# Nanobody variants against ApaG

The target is the bacterial protein ApaG: MSAENKILIEVFPRYIADQSMPSAHKYAFAYTIKITNAGATAAKLISRHWLITDANGKVEDVRGEGVIGKTPYLKPGEEFTYTSGALIETAVGVMQGEYTMLSDSGENFDVPIPRFTLSIPRTLH

Starting nanobody, numbered sequentially along the chain: EVQLVESGGGLVQPGRSLTLSCAASGFDVRFSVMGWYRQAPGKQRELVALIAFILTNYADSVKGRFTISRDNAKNSIYLQMNSLRPEDTALYYCAKPKSHILQAPDDKSAYWGQGTQVTVSS

Here is the predicted structure of the unmutated complex.
């Protein structure tokens, strides 16, 4: 991606124990994402695409407009932070995906979201 | 079968409060992302509030005035609407995503109720 279209993604996942029910194979996680426009051109987040894989190899493919009902417009140097959640059937899973952005120049471009692990704390298996 | 039934809409004066309810069946609201959306005449449907576990999120236009909540025993979600304005006039829908992995129901692939009308008028 050109220096004009540079988007930085930071992800902070966490387990939500009191919203989980391991006996029923329900493991709830939150993930906070910080999106920073480090480029020279403003851009708008248009859509998201997620692949969520659990420890049994089950894959969920999720696509949607915006994030949390919003299509943030980010000028150079601006950032947007949001928190959402995922429920998986195993104590460990992986999320990966991308955002589609529209630059003020009229160009669509995809921004990969770094692959990250959803895991319960203190797992030593 | 997933079903969502909204209730509690009505005609209220500006500045008053109203509580909407969404009774869910066919799934457990405890383990689902759910939301409230609204559609005013001639406008696109817009997100009002989301609840996912203990996480909530609100549209900027309603933040501080509206509160989403969940009652697990009644398998229901609620929208408490305070300080109502004429601009809040809309058909209000409860929504649940179709995927089995929780994601915010801010896309068009969700289950929807029939809606409940809220009219804010002097």

All structures and binding outcomes described here are computational predictions, and none has been measured.

## The CDR2 and CDR1 contacts

The first variant carried I54D in CDR2, where Ile54 had rested against the target's Ile16 and Gln19. Predicted affinity was higher than for the starting design, and the edit was kept. Asp54 hydrogen-bonded to Gln19, which may have outweighed the cost of placing a negative charge near the target's Asp18.

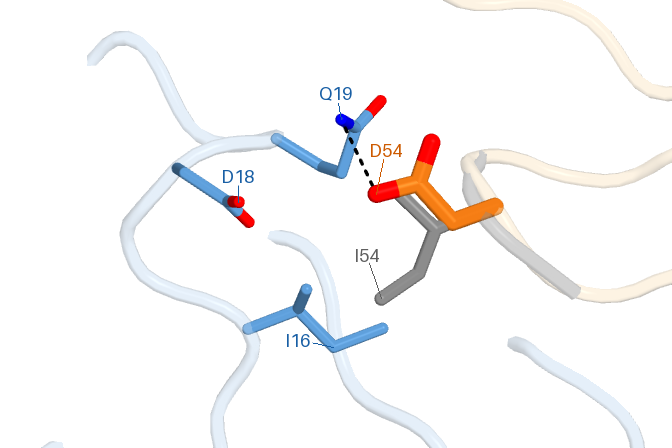
I54D beside ApaG's Ile16, Asp18 and Gln19, with the old side chain gray, the new one orange and target residues blue. Only one of the repeated predictions is pictured each time, with dashes for its possible hydrogen bonds; the text counts only contacts that most of the models share.

F31Y/Y58D changed Phe31 in CDR1, which touched the target's Met21, Lys26 and Leu87, and Tyr58 in CDR2, which made a backbone hydrogen bond to its Lys70. Against the best design so far, predicted affinity was lower, so neither edit stayed. Tyr31 lost Leu87, and Asp58 only grazed Lys70. Either loss could have been responsible.

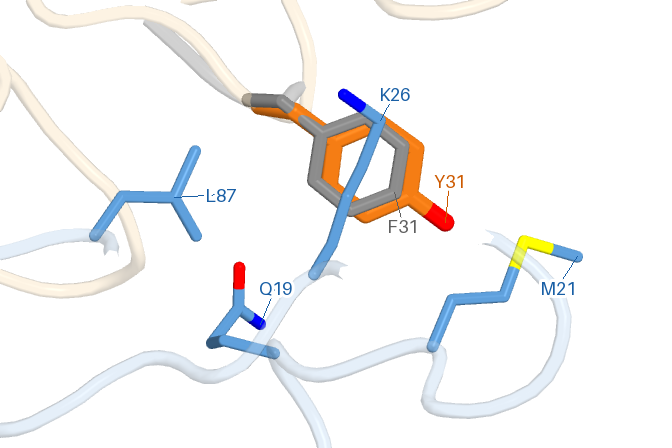
F31Y with the target's Met21, Lys26 and Leu87.

In F53Y/A104S, the CDR2 edit added a hydroxyl to Phe53, which lay against the target's Ile16, Gln19, Ala28, Ala86 and Leu87. Ala104 in CDR3 had a backbone hydrogen bond to the target's Arg48. The variant had much lower predicted affinity and was dropped. Ser104 kept that bond and reached ApaG's Ile68, but Tyr53 lost Ala86 and Leu87, and the binder's Leu55 lost the target's Ser84. A hydroxyl may fit this largely nonpolar patch poorly, though neither edit was tested alone.

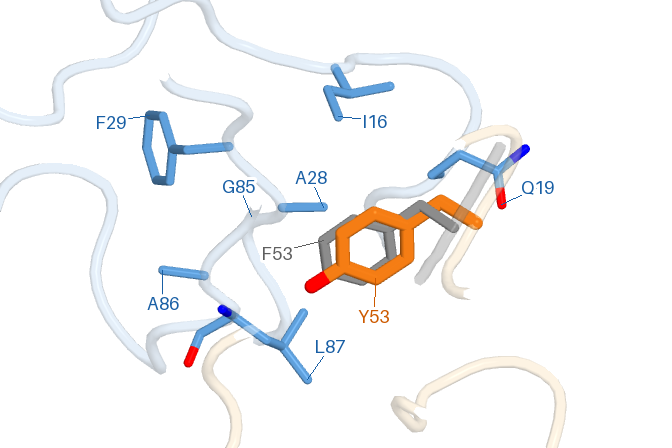
F53Y among the target's Ile16, Gln19, Ala28, Ala86 and Leu87.

## CDR3 along the target's strands

I101V/L102M altered neighbouring CDR3 residues: Ile101 contacted the target's Ile52 and Glu60, and Leu102 its Gly85 and Ala86. Predicted affinity was much higher, and both edits joined I54D in the best design so far. Val101 sat against ApaG's Ile52 and Val62. Met102 made a backbone hydrogen bond to the target's Ser84 and paired backbone to backbone with Gly85, while the binder's His100 paired likewise with the target's Leu87. The edits together probably let the loop settle along this strand, outweighing lost contacts with the target's Gly69 and Arg48.

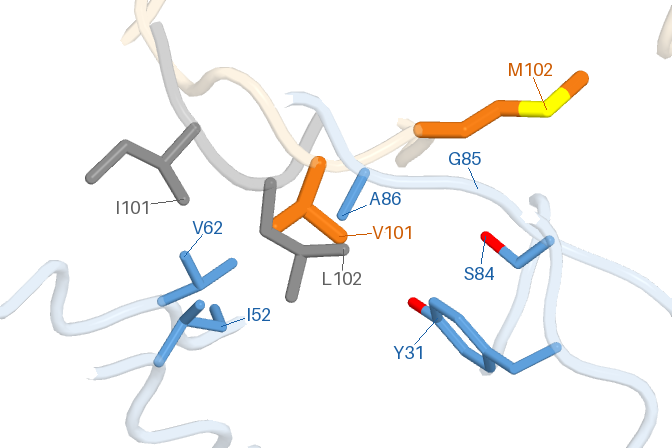
I101V/L102M near the target's Ile52, Val62, Ser84 and Gly85, with the old binder laid onto the new pose.

## The patches around ApaG's Ala28, Ile68 and Glu60

F53L/S99G removed both the Phe53 ring, which now also touched the target's Gly85, and the hydroxyl of CDR3's Ser99, which hydrogen-bonded to its Glu60. The pair was set aside with much lower predicted affinity. Leu53 no longer reached ApaG's Gly85, Ala86 or Leu87, Gly99 had no lasting contact, and the binder's His100 lost its backbone bonds. A smaller side chain at 53 and a more flexible CDR3 could both have contributed.

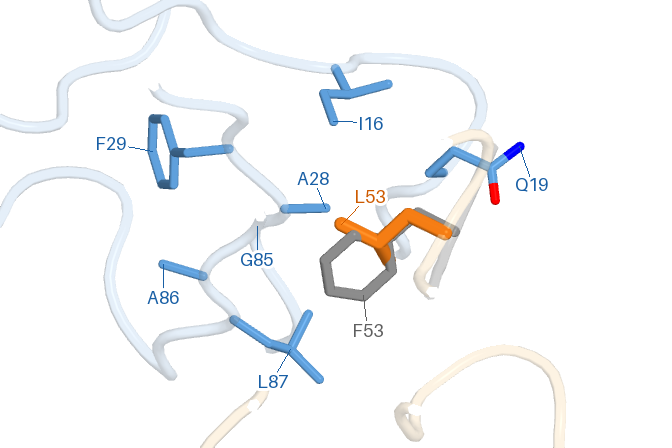
F53L with the target's Ile16, Ala28, Gly85, Ala86 and Leu87.

L50Y/A59N changed CDR2 residues at the fringe of the interface: Leu50 brushed the target's Ile68, and Ala59 its Lys70. Predicted affinity came out much lower, and the edits were discarded. Tyr50 met Ile68 more fully, but Asn59 found no stable partner, and the binder's Asp54, Leu55 and Tyr58 all lost contacts. The bulkier residues may have shifted CDR2 out of position.

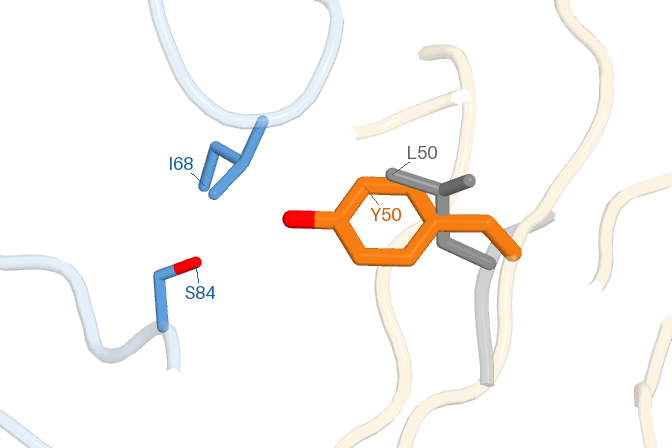
L50Y beside the target's Ile68 and Ser84.

F53I/N57S replaced Phe53, in its patch around the target's Ala28, and Asn57, which touched the target's Ile68 and hydrogen-bonded to the backbone of its Thr83. With much lower predicted affinity, this variant was not kept. Ile53 retained most of the ring's partners but lost ApaG's Ala86, and Ser57 bonded to the Ile68 backbone instead. The binder's Leu55 and Val101 lost the target's Ala30 and Val62, respectively, suggesting a disturbance beyond the edited sites.

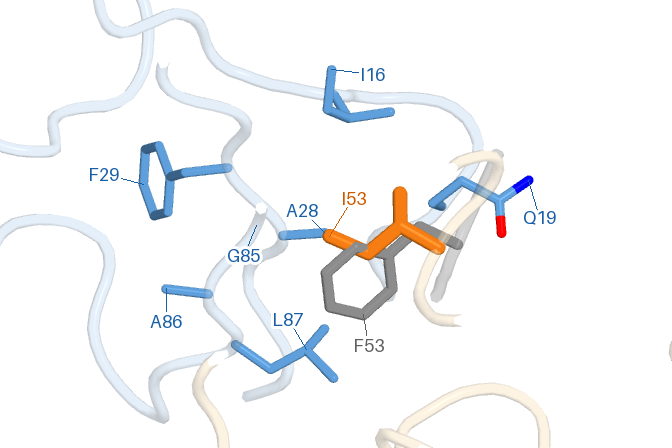
F53I amid the target's Ile16, Gln19, Ala28, Ala86 and Leu87.

S99R put a long, positive side chain in place of the serine bonded to the target's Glu60. Predicted affinity was lower, so Ser99 stayed. Despite the opposite charges, Arg99 formed no salt bridge or other persistent contact, and neighbouring His100 lost its backbone bonds to ApaG's Glu60 and Leu87. A short hydrogen-bond donor seems to fit this spacing better.

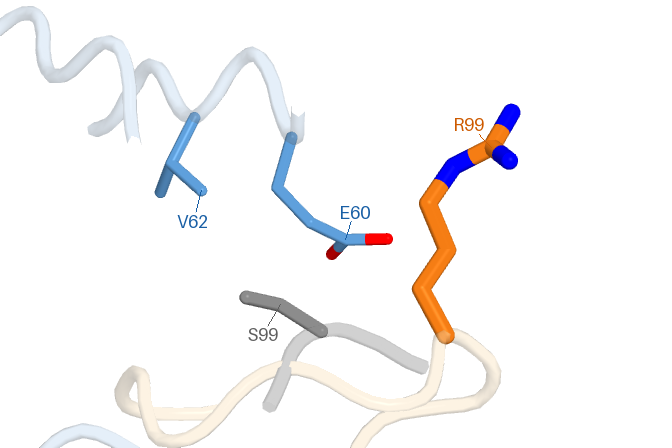
S99R near the target's Glu60 and Val62.

F53Q swapped the ring that spanned from the target's Ile16 to its Leu87 for a polar amide. On its own, this edit gave much lower predicted affinity, and it was rejected. The nanobody could not be placed reliably on ApaG, so no new contacts could be read. The result suggests that the interface depends on a nonpolar anchor here.

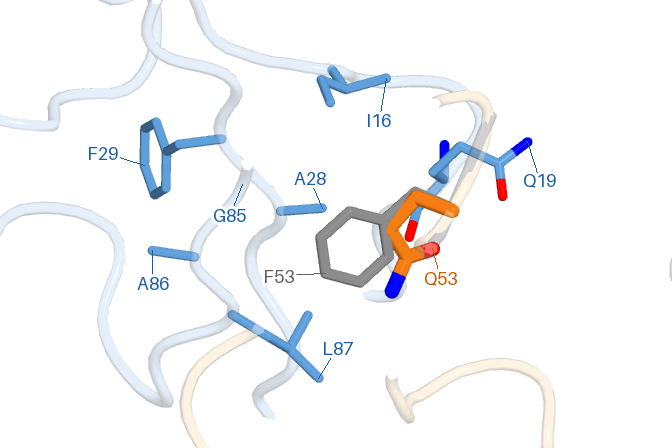
F53Q shown with the target's Ile16, Gln19, Ala28 and Leu87.

V101F enlarged the CDR3 valine that nestled against the target's Ile52 and Val62. Predicted affinity was much lower, and valine was retained. Phe101 touched Ile52 and ApaG's Glu60 instead of Val62, while the binder's His100 and Met102 lost their backbone pairing with the target's Leu87 and Gly85. The ring was probably too large to let the loop lie along the strand.

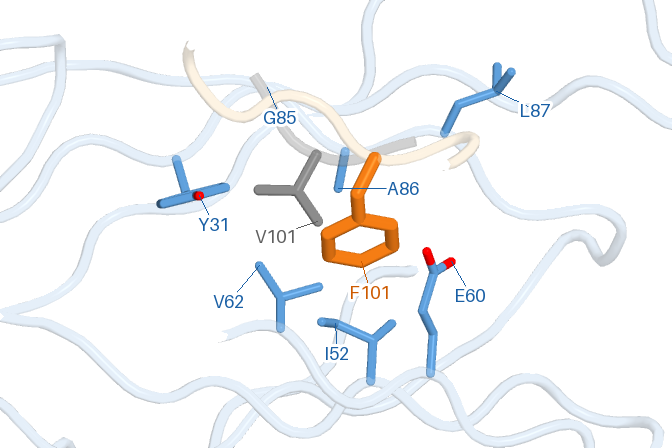
V101F with the target's Ile52, Glu60, Val62, Gly85 and Leu87.

N57T changed only Asn57, the CDR2 residue contacting the target's Ile68 and the backbone of its Thr83. Predicted affinity was essentially unchanged, and the best design so far kept asparagine. Thr57 still leaned on Ile68 but lacked the hydrogen bond, which suggests that this bond contributed little.

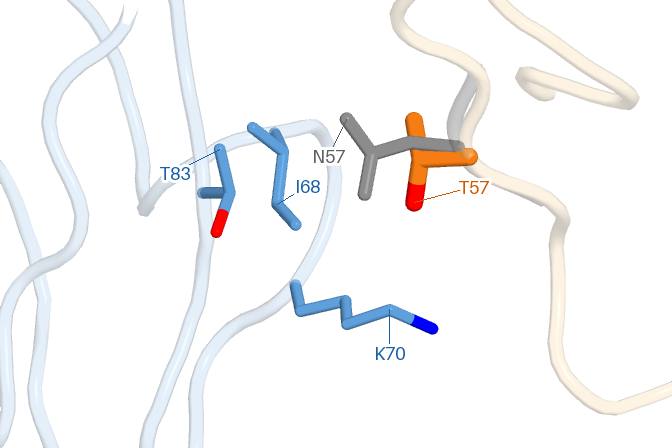
N57T beside the target's Ile68, Lys70 and Thr83.

## The surroundings of ApaG's Leu87 and Arg48

F31L replaced the CDR1 ring, which in the best design so far lay against the target's Ser20, Met21 and Lys26. Much lower predicted affinity ruled the edit out. Leu31 kept Met21 and Lys26 but lost Ser20, and the binder's Tyr58 lost its backbone bond to the target's Lys70. A broad, flat ring may cover this surface better, although these modest changes do not fully explain so large an effect.

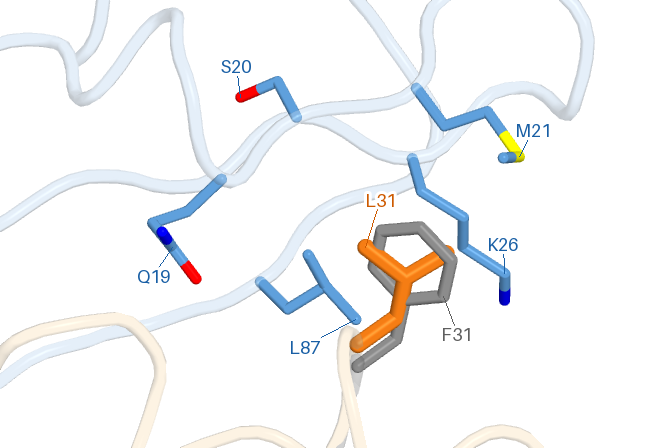
F31L near the target's Ser20, Met21 and Lys26.

H100F altered the CDR3 histidine that touched the target's Leu87 and made backbone hydrogen bonds with both that residue and Glu60. The variant's predicted affinity was lower, and His100 remained. Phe100 lay across ApaG's Gly85, Ala86 and Leu87 without those bonds, and the binder's Phe53, Asp54 and Tyr58 lost contacts. The added nonpolar surface apparently did not make up for these losses.

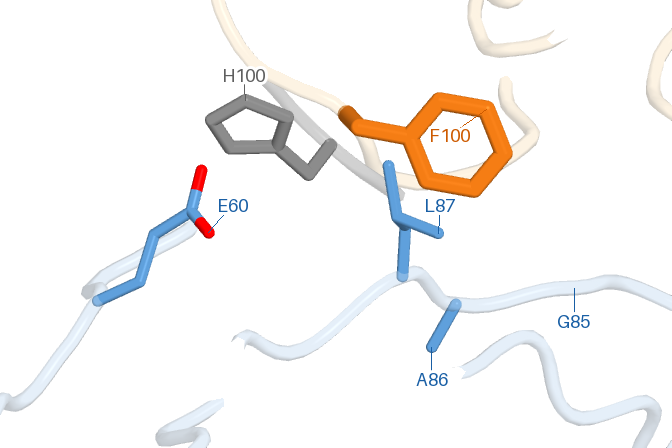
H100F with the target's Glu60, Gly85, Ala86 and Leu87.

F53W/A104L enlarged both Phe53, in its patch between the target's Ile16 and Leu87, and Ala104, which by now only skimmed the target's Arg48 and Gly69. Predicted affinity was lower, and neither edit was carried forward. Leu104 gained nothing, Trp53 lost ApaG's Ile16 and Gly85, and the binder's Leu55 lost the target's Thr83 and Ser84. The larger ring may have fitted the patch only partly and displaced nearby CDR2 residues.

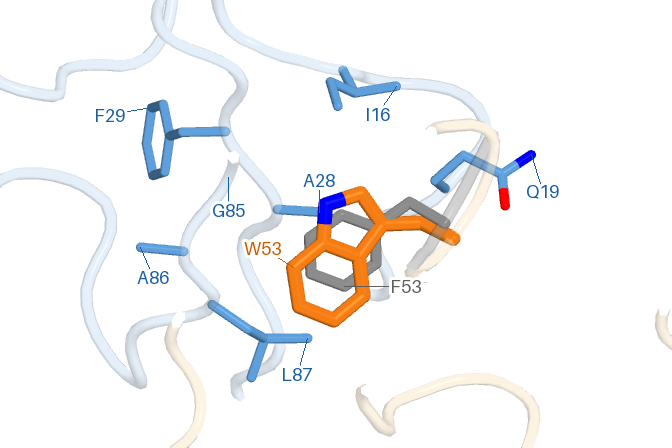
F53W among the target's Ile16, Gln19, Ala28, Gly85 and Leu87.

A104P/P105A moved a proline one place earlier in CDR3, where Ala104 lightly touched the target's Arg48 and Gly69 and Pro105 had no consistent contact. Predicted affinity was higher, and both edits were kept. Pro104 rested on the target's Ile68, while Ala105 stayed free of lasting contacts. The gain could reflect the new nonpolar contact, a change in where the loop was stiffened, or both.

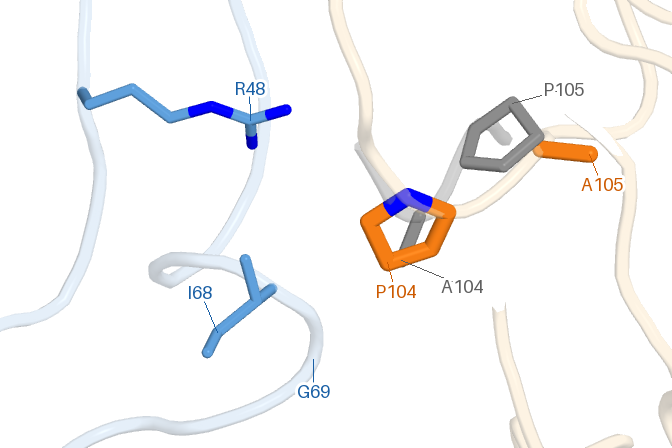
A104P/P105A near the target's Arg48, Ile68 and Gly69.

## The whole interface

The best design overall carried I54D/I101V/L102M/A104P/P105A. Its predicted affinity was much higher than that of the starting nanobody, and its interface was modelled with confidence.

Final sequence: EVQLVESGGGLVQPGRSLTLSCAASGFDVRFSVMGWYRQAPGKQRELVALIAFDLTNYADSVKGRFTISRDNAKNSIYLQMNSLRPEDTALYYCAKPKSHVMQPADDKSAYWGQGTQVTVSS

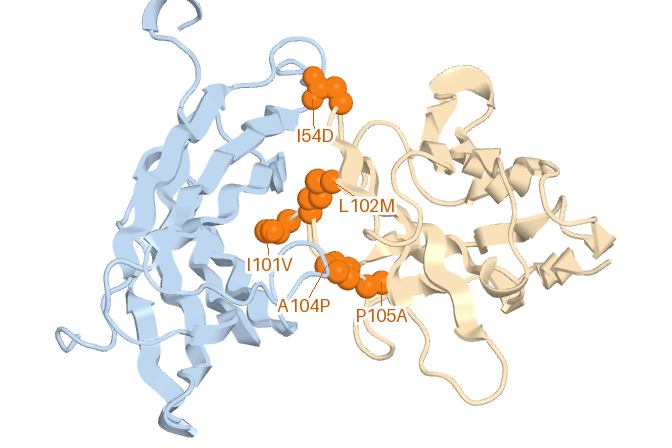
The final complex, with ApaG pale blue, the nanobody pale orange and side chains that differ from the start as orange spheres.

The predictions favor a binder anchored by phenylalanines: Phe53 between the target's Ile16, Ala28 and Leu87, and Phe31 against its Met21 and Lys26. Every variant that replaced either had lower predicted affinity, though only F53Q and F31L isolated those positions. In CDR3, they favor a short polar Ser99 facing the target's Glu60, a compact nonpolar Val101 against its Ile52 and Val62, and His100 and Met102 pairing with the backbone of its strand from Gly85 to Leu87.

Around this core, the predictions prefer aspartate to isoleucine at binder position 54, beside the target's Gln19. Near the target's Ile68, they favor Pro104 together with Ala105 and accept either asparagine or threonine at binder position 57. They argue against a polar replacement for Phe53, arginine at 99, phenylalanine at 100 or 101, and the combined enlargement of 50 and 59. Added bulk repeatedly cost contacts elsewhere, so a larger side chain is best judged by whether the rest of its loop stays in place.